# How a Minibinder Meets a DUF2007 Domain, Residue by Residue

## Two helices on the target

The starting design is a 79-residue minibinder that lays two helices on its target, a DUF2007 domain-containing protein from Clostridia incertae sedis. The structures and the effects of every substitution here are computed, from models and interface scores, and none is measured in an experiment. Whether any of these designs really binds is unknown.

Target sequence: MLYCPRCSLLAEGTCPQCGGKVREPRENDPVLFARTDALHAAMLEPLLEEEQIPSSRGATVGAAFAMDGGMPMEEIRLYVPYGAYARALELLETIEGAPADEP

Starting design: PPSPAEREAAKQREIEILRRIVRRMGVLIAEWKQSRDPEMLRMLQQFHRGHANNLERNADSPEEREILRQIRAHLRQLQ

Computed backbone of the complex, before any changes:
């Protein structure tokens, strides 16, 4: 797994967003780990803090990414250091990736 | 492919993560009781119902059954 420093994305070859060069990720590289809504971000950020994972937000515009269930919601991009990326994903997946009986 | 020991370690890690998140959901339920925000209620109900259904089908350890009891107690508060 490689890292695009321009887009803050993990990639295997070239950056899937900009096509640029990638490098080996470093522990403190900020990595985009979630595109979510404001409510889930407000829930995630205190959990990340409890786990001692620093996080930051990238701002984004409007309701381009509606949640399943029909309500338009603002997209929030959350970043964590690469060293904490796997742990941050586990928290996100538990909150958002509930099992098959989701309504 | 993961070994049996790796699968068991992953399961125990998933159980611990879920326990922590359910404990945090208790704090959010207390906040919801103050605000009565309907979006917060919907998110809390969806989370708890989804995990309750999964645990009812798949729980096979005392830790998972305890988490299920806590989830059910939370769902009673969300009515």
């Amino acid at each position: 797994m490689l890292y695009c420093p321009r887009c803050s994305l993990l990639a295997e070859g070239t950056c899937p967003q900009c096509g640029g060069k990638v490098r080996e990720p470093r522990e403190n590289d900020p990595v985009l780990f979630a595109r979510t809504d404001a409510l889930h971000a407000a829930m995630l950020e205190p959990l990340l803090e409890e786990e001692q994972i620093p996080s930051s937000r990238g701002a984004t515009v409007g309701a381009a990414f509606a949640m399943d269930g029909g309500m338009p919601m603002e997209e929030i991009r959350l970043y964590v250091p690469y060293g904490a990326y796997a742990r941050a994903l586990e928290l996100l997946e538990t909150i958002e990736g509930a099992p098959a009986d989701e309504p | 492919p993961p070994s049996p020991a790796e699968r068991e370690a992953a399961k125990q890690r998933e159980i611990e993560i879920l326990r922590r998140i359910v404990r945090r959901m208790g704090v959010l339920i207390a906040e919801w009781k103050q605000s009565r925000d309907p979006e917060m209620l919907r998110m809390l109900q969806q989370f708890h119902r989804g995990h309750a259904n999964n645990l009812e089908r798949n729980a096979d350890s005392p830790e998972e059954r305890e988490i299920l009891r806590q989830i059910r107690a939370h769902l009673r508060q969300l009515q």

In the model, the binder's first helix carries most of the contacts. Its arginines face target acids: Arg13 forms a salt bridge with Glu90, Arg20 with Glu51 and Arg23 with Glu50. Between them, Ile21 packs against target Leu47, Leu91, Thr94 and Ile95. Ile17 lies on Glu90, Arg24 on Pro46 and Leu47, and both Met25 and Leu28 on target Met43.

The second helix adds binder Met43, which touches target Leu39, His40 and Met43, and Phe47, which packs on Ile95. Farther along, His51 hydrogen-bonds to the backbone of Thr94 and rests on Ala98, while Asn53 and Asn54 reach Asp101 and Pro99.

## Charges and side chains across both helices

Problem: What happens when the starting design takes two substitutions on helix 1, Arg20Gln and Met25Leu?

Solution: The variant is less likely to bind, by the model, so the starting design remains the current lead. Arg20 pairs with target Glu51 and Met25 packs on target Met43. The new contacts cannot be read with confidence. Glutamine has no charge to offer Glu51, which may be part of the cost, but the two substitutions are not separated.

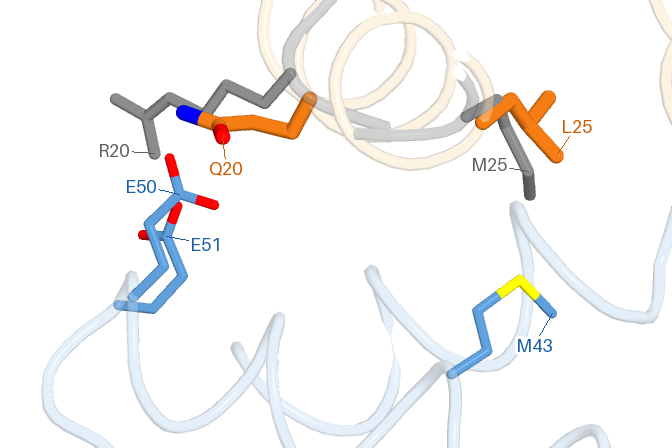
Arg20Gln and Met25Leu, with the variant laid onto the earlier design's pose, near target Met43, Glu50 and Glu51; old side chains are gray, new ones orange and target residues blue. Each close-up shows one of several predicted models, with close polar atoms joined by dashes; the description keeps to bonds found in a majority of the models.

Problem: How does the current lead respond to Arg13Gln, Met25Leu and Arg42Met together?

Solution: Predicted binding is reduced, and none of the three is kept. Arg13 holds a salt bridge with Glu90, Met25 covers target Met43, and Arg42 has no steady contact. The model does not place the new side chains reliably. Losing the positive charge opposite Glu90 probably hurts, though the blame cannot be divided.

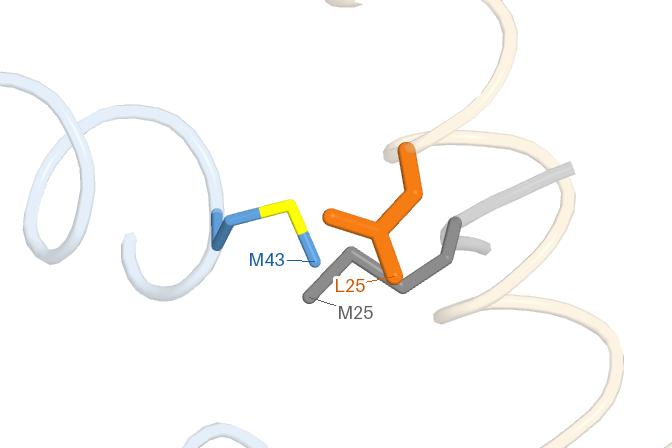
Met25Leu beside target Met43.

Problem: On helix 2, can Gln46Tyr add something useful?

Solution: This single substitution is predicted to be damaging, and Gln46 stays. The glutamine makes no steady contact with the target, and the tyrosine gains none that can be trusted. The contacts therefore do not explain the loss.

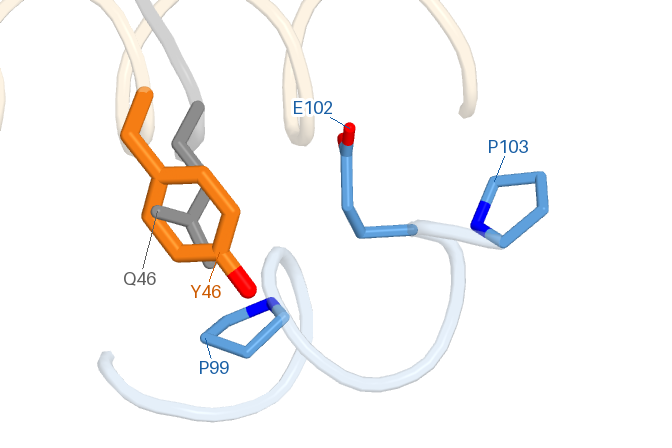
Gln46Tyr near target Pro99, Glu102 and Pro103.

Problem: Arg13 is now changed alone, to tyrosine. Does Arg13Tyr suit the spot?

Solution: By the model, it is less likely to bind, and the current lead keeps its arginine. Here the effect belongs to one position. Arg13 pairs with Glu90, whereas tyrosine is aromatic and normally uncharged, so it cannot replace that salt bridge. This is the likeliest reason, although the tyrosine's own contacts remain uncertain.

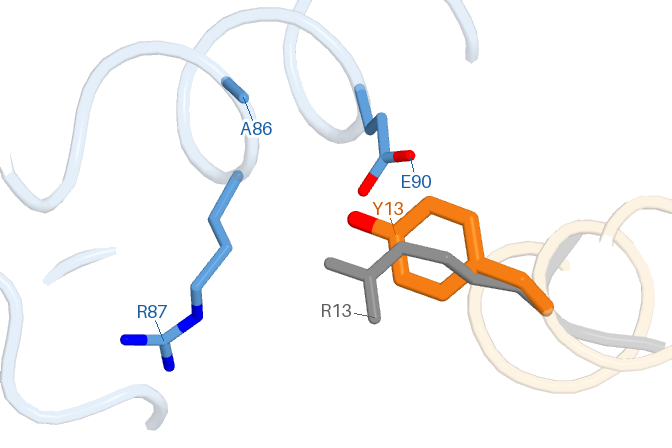
Arg13Tyr, with the variant laid onto the earlier design's pose, near target Ala86, Arg87 and Glu90.

Problem: What do Ile17Leu and Met25Arg do as a pair?

Solution: The pair is predicted to be damaging, so both original residues remain. Ile17 packs on Glu90 and Met25 on target Met43, and neither replacement has a dependable pose. Arginine puts a charge where a hydrophobic side chain had met target Met43, a plausible cost. Leucine's share is unknown.

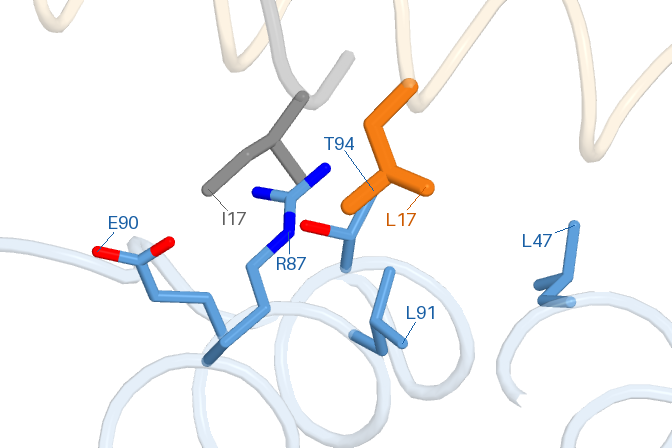
Ile17Leu near target Leu47, Arg87, Glu90, Leu91 and Thr94.

Problem: Three contact residues change at once in the next variant: Ile17Lys, Arg20His and Phe47Ile. How does it fare?

Solution: Predicted binding is reduced, and the current lead is unchanged. The original residues pack on Glu90, pair with Glu51 and pack on Ile95, respectively. The replacements' contacts are unresolved. Isoleucine is smaller than phenylalanine and may cover less of Ile95, but any of the three could be responsible.

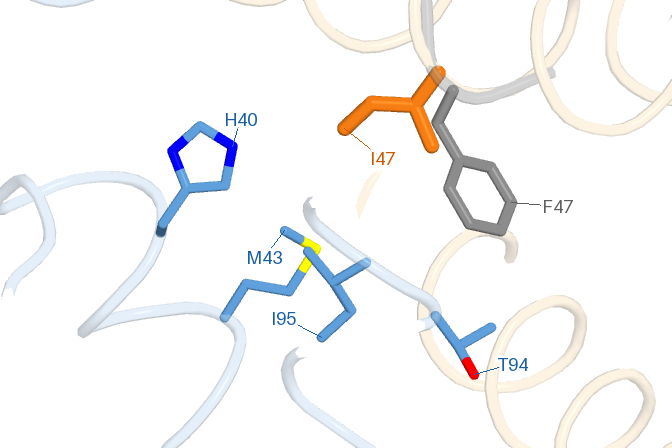
Phe47Ile, with the variant laid onto the earlier design's pose, near target His40, Met43, Thr94 and Ile95.

Problem: Would Arg13Val, Arg24Lys and Arg42His work better as a set?

Solution: No, the set is less likely to bind, by the model, and is dropped. Arg13 pairs with Glu90, Arg24 packs on Pro46 and Leu47, and Arg42 touches nothing steadily. No new contact can be assigned. Valine cannot carry the charge that faces Glu90, which may account for some of the loss.

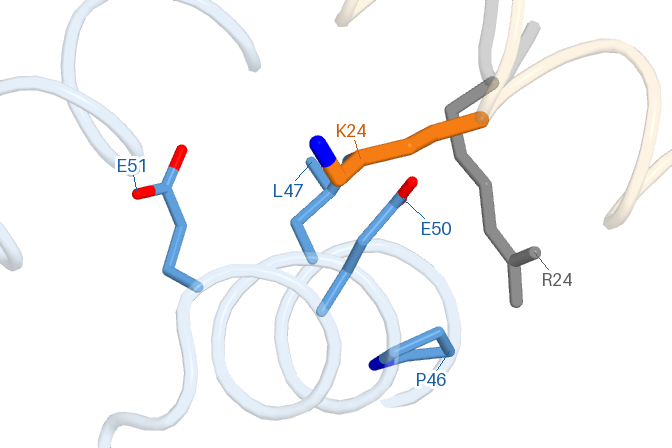
Arg24Lys near target Pro46, Leu47, Glu50 and Glu51.

## Around position 21

Problem: What is the result of Ile21Val on helix 1 with Met40Leu on helix 2?

Solution: Predicted binding is improved, and both substitutions enter the current lead. Ile21 had packed on Leu47, Leu91, Thr94 and Ile95; Val21 keeps only Leu47 and Thr94. Position 40 grazes Leu39 before and after, and the salt bridge between Arg23 and Glu50 disappears. Fewer contacts do not explain a gain, and the two substitutions cannot be told apart.

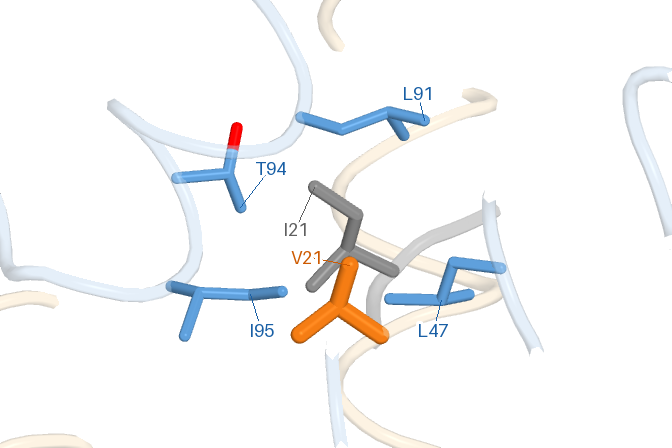
Ile21Val near target Leu47, Leu91, Thr94 and Ile95.

Problem: How does this lead take Ile17Leu together with Arg57Lys?

Solution: Predicted binding is essentially unchanged, and the current lead keeps Ile17 and Arg57. In this lead Ile17 rests on Glu90, Leu91 and Thr94; Leu17 holds the last two. Arg57 only brushes Asp101, and Lys57 makes no steady contact. Leucine is as hydrophobic as isoleucine, which probably helps it pass.

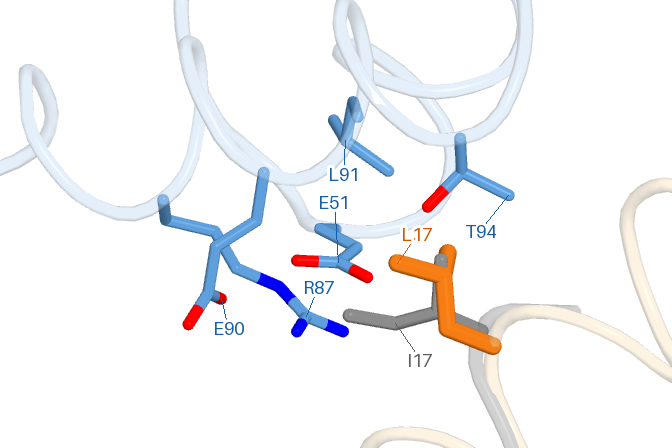
Ile17Leu near target Glu51, Arg87, Glu90, Leu91 and Thr94.

Problem: Consider Val21Asn, Met25Trp and Gly50Gln. Can the interface absorb all three?

Solution: The variant is far less likely to bind, by the model, and nothing is carried forward. Val21 packs on Leu47 and Thr94, Met25 on target Met43, and Gly50 lightly meets Ala98. The replacements have no trustworthy contacts. Polar asparagine is a poor match for Leu47 and is one likely contributor, alongside two much bulkier side chains.

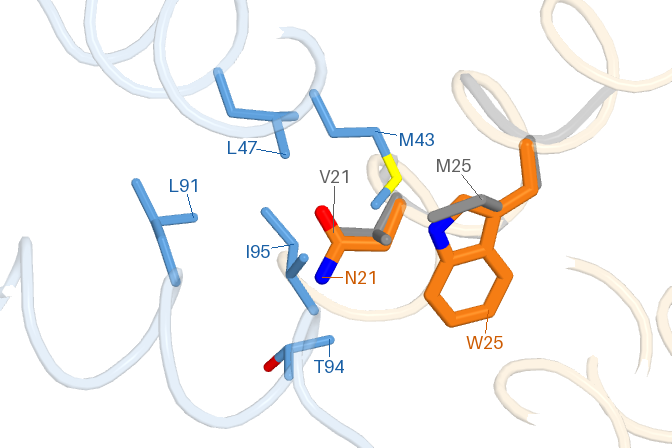
Val21Asn and Met25Trp, with the variant laid onto the earlier design's pose, near target Met43, Leu47, Leu91, Thr94 and Ile95.

Problem: What follows from Ile17Ser plus Gly50Val?

Solution: Predicted binding is greatly reduced, so Ile17 and Gly50 stay. Ile17 covers Glu90, Leu91 and Thr94, while Gly50 sits lightly by Ala98. Neither new residue can be placed with confidence. Serine is small and polar, so it offers Leu91 little hydrophobic surface; how much valine adds to the harm is unclear.

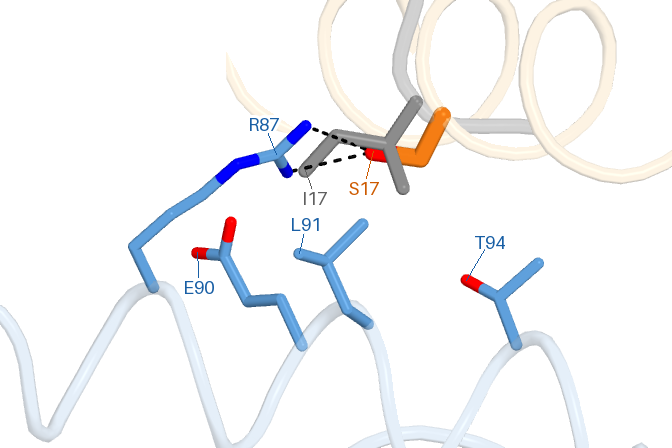
Ile17Ser near target Arg87, Glu90, Leu91 and Thr94.

## Helix 2 and the acids opposite Arg20

Problem: Does helix 2 gain from trading its aromatic residue's place, with Phe47Ile and Asn54Phe?

Solution: The exchange is predicted to be damaging, and the current lead stands. Phe47 packs on Ile95, and Asn54 lightly touches Ala98 and Pro99. The model leaves both new side chains unsettled. The smaller isoleucine may fill the space by Ile95 less well, but the new phenylalanine could be at fault too.

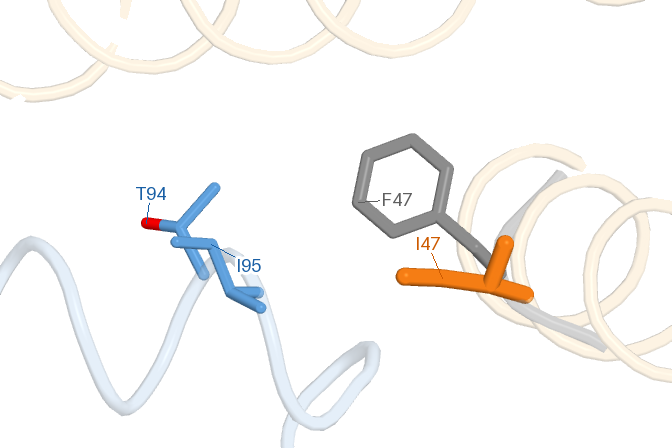
Phe47Ile, with the variant laid onto the earlier design's pose, near target Thr94 and Ile95.

Problem: Can Arg20Lys and Glu39Arg be made together?

Solution: The pair is predicted to be tolerated, with binding about the same, so the current lead is not replaced. Arg20 now pairs with both Glu50 and Glu51; Lys20 keeps only Glu51. Glu39 had merely grazed Leu39, whereas Arg39 forms a salt bridge with Glu74, and Leu40 comes to pack on Leu39. Lysine preserves the positive charge, a likely reason that little is lost.

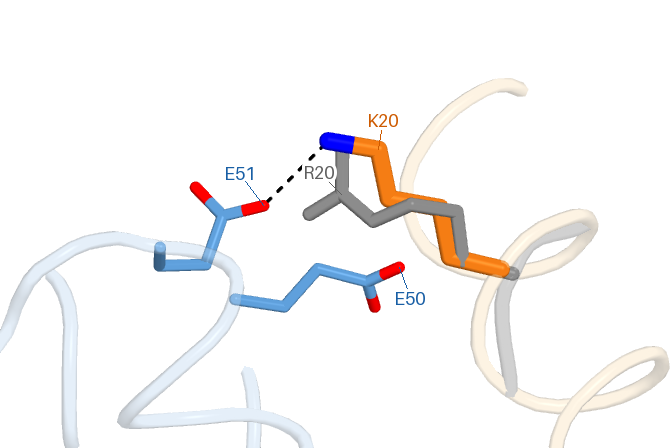
Arg20Lys near target Glu50 and Glu51.

Problem: How do Met25His and Arg57Gln affect the current lead?

Solution: They make it less likely to bind, by the model, and are set aside. Met25 packs on target Met43, and Arg57 weakly approaches Asp101. The contacts of the new pair are not defined. Histidine is more polar than methionine and probably a poorer partner for Met43, though glutamine may also matter.

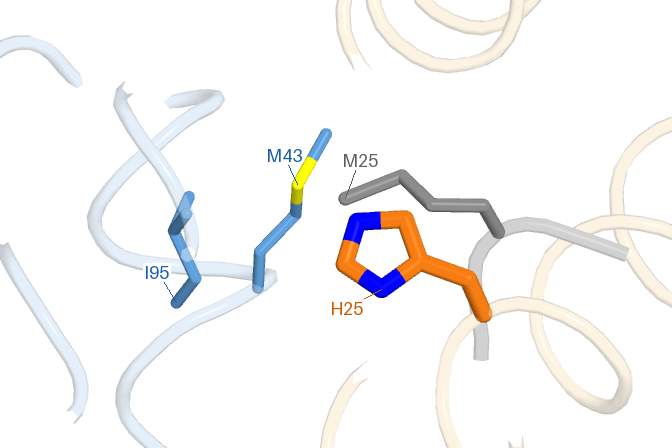
Met25His near target Met43 and Ile95.

Problem: What if the variant combines Arg13Ile, Val21Glu and Asn54Leu?

Solution: It is predicted to be severely damaging, and all three original residues remain. Arg13 pairs with Glu90, Val21 packs on Leu47 and Thr94, and Asn54 only skims Ala98 and Pro99. No replacement has a reliable pose. Removing a positive charge and adding a negative one near an acidic surface is a likely problem, but the shares are unknown.

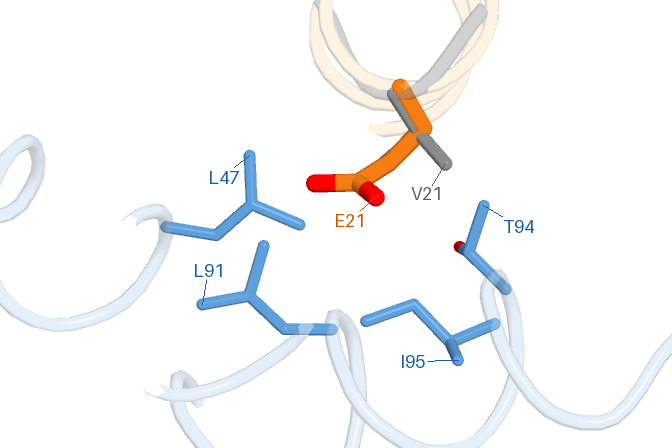
Val21Glu, with the variant laid onto the earlier design's pose, near target Leu47, Leu91, Thr94 and Ile95.

Problem: Arg20Gln returns, now beside Arg57Tyr. What does the model expect?

Solution: It expects a large drop in binding, and the current lead is kept. Arg20 holds salt bridges with Glu50 and Glu51, while Arg57 is only near Asp101. The new contacts are undetermined. Both substitutions remove a positive charge facing target acids, which may explain the drop without showing which matters more.

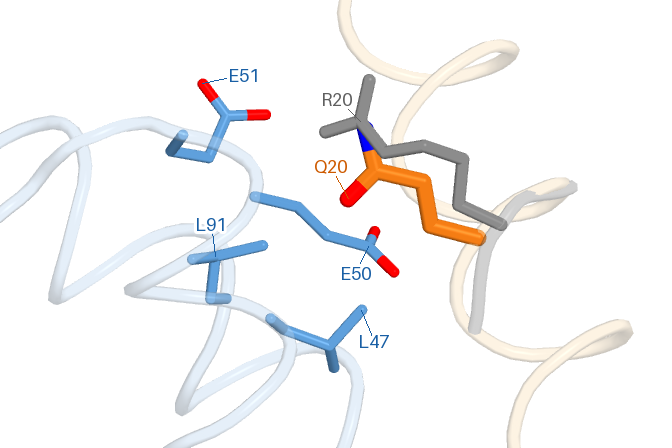
Arg20Gln, with the variant laid onto the earlier design's pose, near target Leu47, Glu50, Glu51 and Leu91.

## The middle of helix 1

Problem: What happens when position 21 returns to isoleucine and its neighbour changes too, as Val21Ile and Arg24Gln?

Solution: The variant is more likely to bind, by the model, and becomes the current lead. Val21 had touched Leu47 and Thr94; Ile21 packs on target Met43, Thr94 and Ile95. Arg24 gives up its salt bridge with Glu50 and its contact with Leu47, while Gln24 packs on Met43 and Pro46. Leu18 also gains Thr94, and Leu28 gains Ala42. The larger isoleucine probably helps widen the hydrophobic contact, but the pair shares the credit.

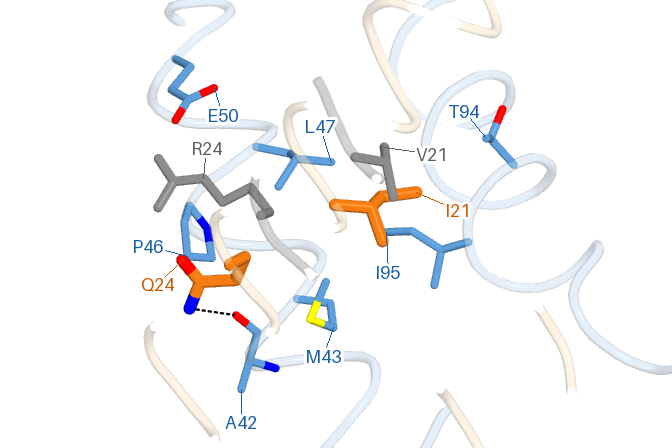
Val21Ile and Arg24Gln near target Ala42, Met43, Pro46, Leu47, Glu50, Thr94 and Ile95.

Problem: Position 20 is tested alone, as Arg20Met. Can an uncharged side chain serve here?

Solution: The substitution is predicted to be advantageous, and Met20 joins the current lead. Arg20 had salt bridges with Glu50 and Glu51, a hydrogen bond to the backbone of Leu47, and packing on Leu47 and Glu51. Met20 loses the polar links but packs on Leu47, Glu50 and Glu51, and Ile17 newly touches Arg87. Methionine's long hydrophobic side chain probably suits Leu47 well enough to offset the lost charge.

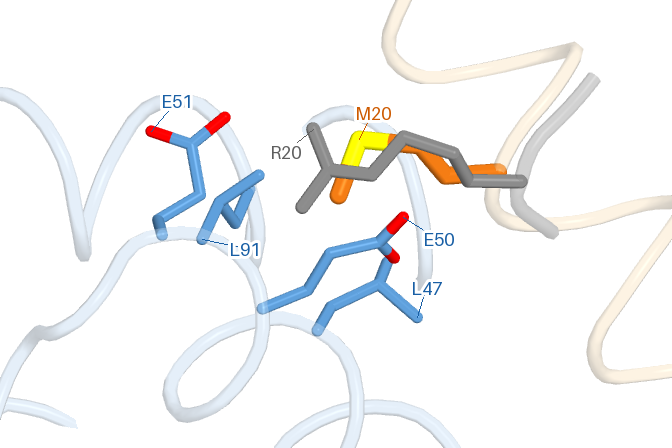
Arg20Met near target Leu47, Glu50, Glu51 and Leu91.

## Position 43 and two residues off the interface

Problem: How does the current lead respond to Glu8Ala, Gln34Arg and Met43Ala?

Solution: Predicted binding is improved, and all three are carried forward. Positions 8 and 34 have no steady target contact before or after. At position 43, alanine still packs on Leu39 as methionine did, while Ile17 loses its touch on Arg87. The contacts do not explain the gain, and no single substitution can claim it.

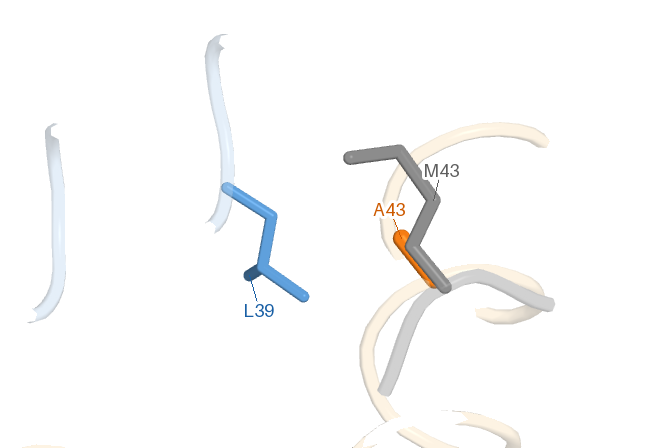
Met43Ala near target Leu39.

## The final design

This last lead is the best design overall, and it is predicted to be far better than the starting one. It differs by Glu8Ala, Arg20Met, Arg24Gln, Gln34Arg, Met40Leu and Met43Ala; position 21 is isoleucine again.

Final design: PPSPAERAAAKQREIEILRMIVRQMGVLIAEWKRSRDPELLRALQQFHRGHANNLERNADSPEEREILRQIRAHLRQLQ

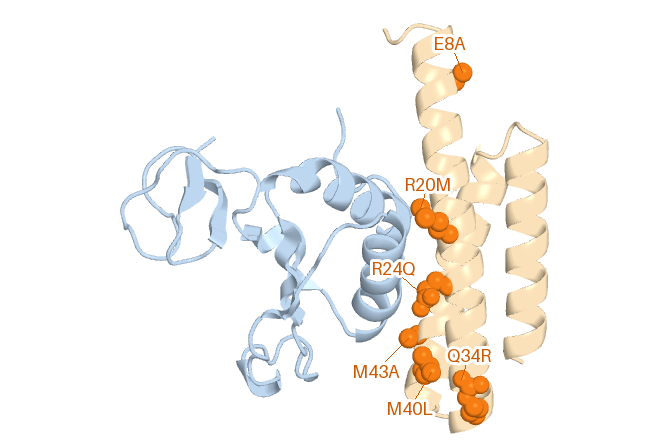
The whole final complex, with the target in pale blue, the binder in pale orange and the side chains that differ from the start as orange spheres.

## What this target wants from a binder

The predictions favor a first helix that joins a hydrophobic strip to a few well-placed charges. In the final model, Ile17, Leu18 and Ile21 cover Leu91, Thr94 and Ile95, with help from target Met43 and Glu90. Positions 17 and 21 call for hydrophobic side chains. Leucine at 17 is tolerated in one pair but not in another that also changes Met25, and valine at 21 appears in an improved pair. Polar or charged residues at either position occur only in variants predicted to do worse, always with other substitutions.

Position 13 favors arginine, which pairs with Glu51 and Glu90 in the final model. Tyrosine alone is predicted to hurt, and the other uncharged replacements fare badly in combinations. Arg23 also pairs with Glu50, but it is never varied.

Charge is not needed everywhere along the acidic stretch. At position 20, lysine is tolerated in a pair and methionine alone is advantageous, whereas glutamine and histidine appear only in losing combinations. A long side chain that either keeps the charge or packs on Leu47 seems to suit it. At position 24, glutamine belongs to an improved pair and finally hydrogen-bonds to the backbone of Ala42, while also packing on Met43, Pro46 and Leu47.

Met25 and Leu28 rest on target Met43. Every replacement tried at 25 sits in a losing variant, so keeping methionine is the safer choice, though its effect is never isolated. Leu28 is untested.

On the second helix, Phe47 spans Leu39, Met43 and Ile95, and both variants with isoleucine there do worse. His51, never varied, hydrogen-bonds to the backbone of Ile95. A small alanine is acceptable at 43, where it still reaches Leu39. Bulk at Gly50 is best avoided, since both variants carrying it fall sharply, and Gln46Tyr is predicted to hurt by itself. The broad lesson is to match hydrophobic side chains to the Leu47, Leu91 and Ile95 surface, keep Arg13 for the acids, and treat lessons drawn from combined substitutions as provisional.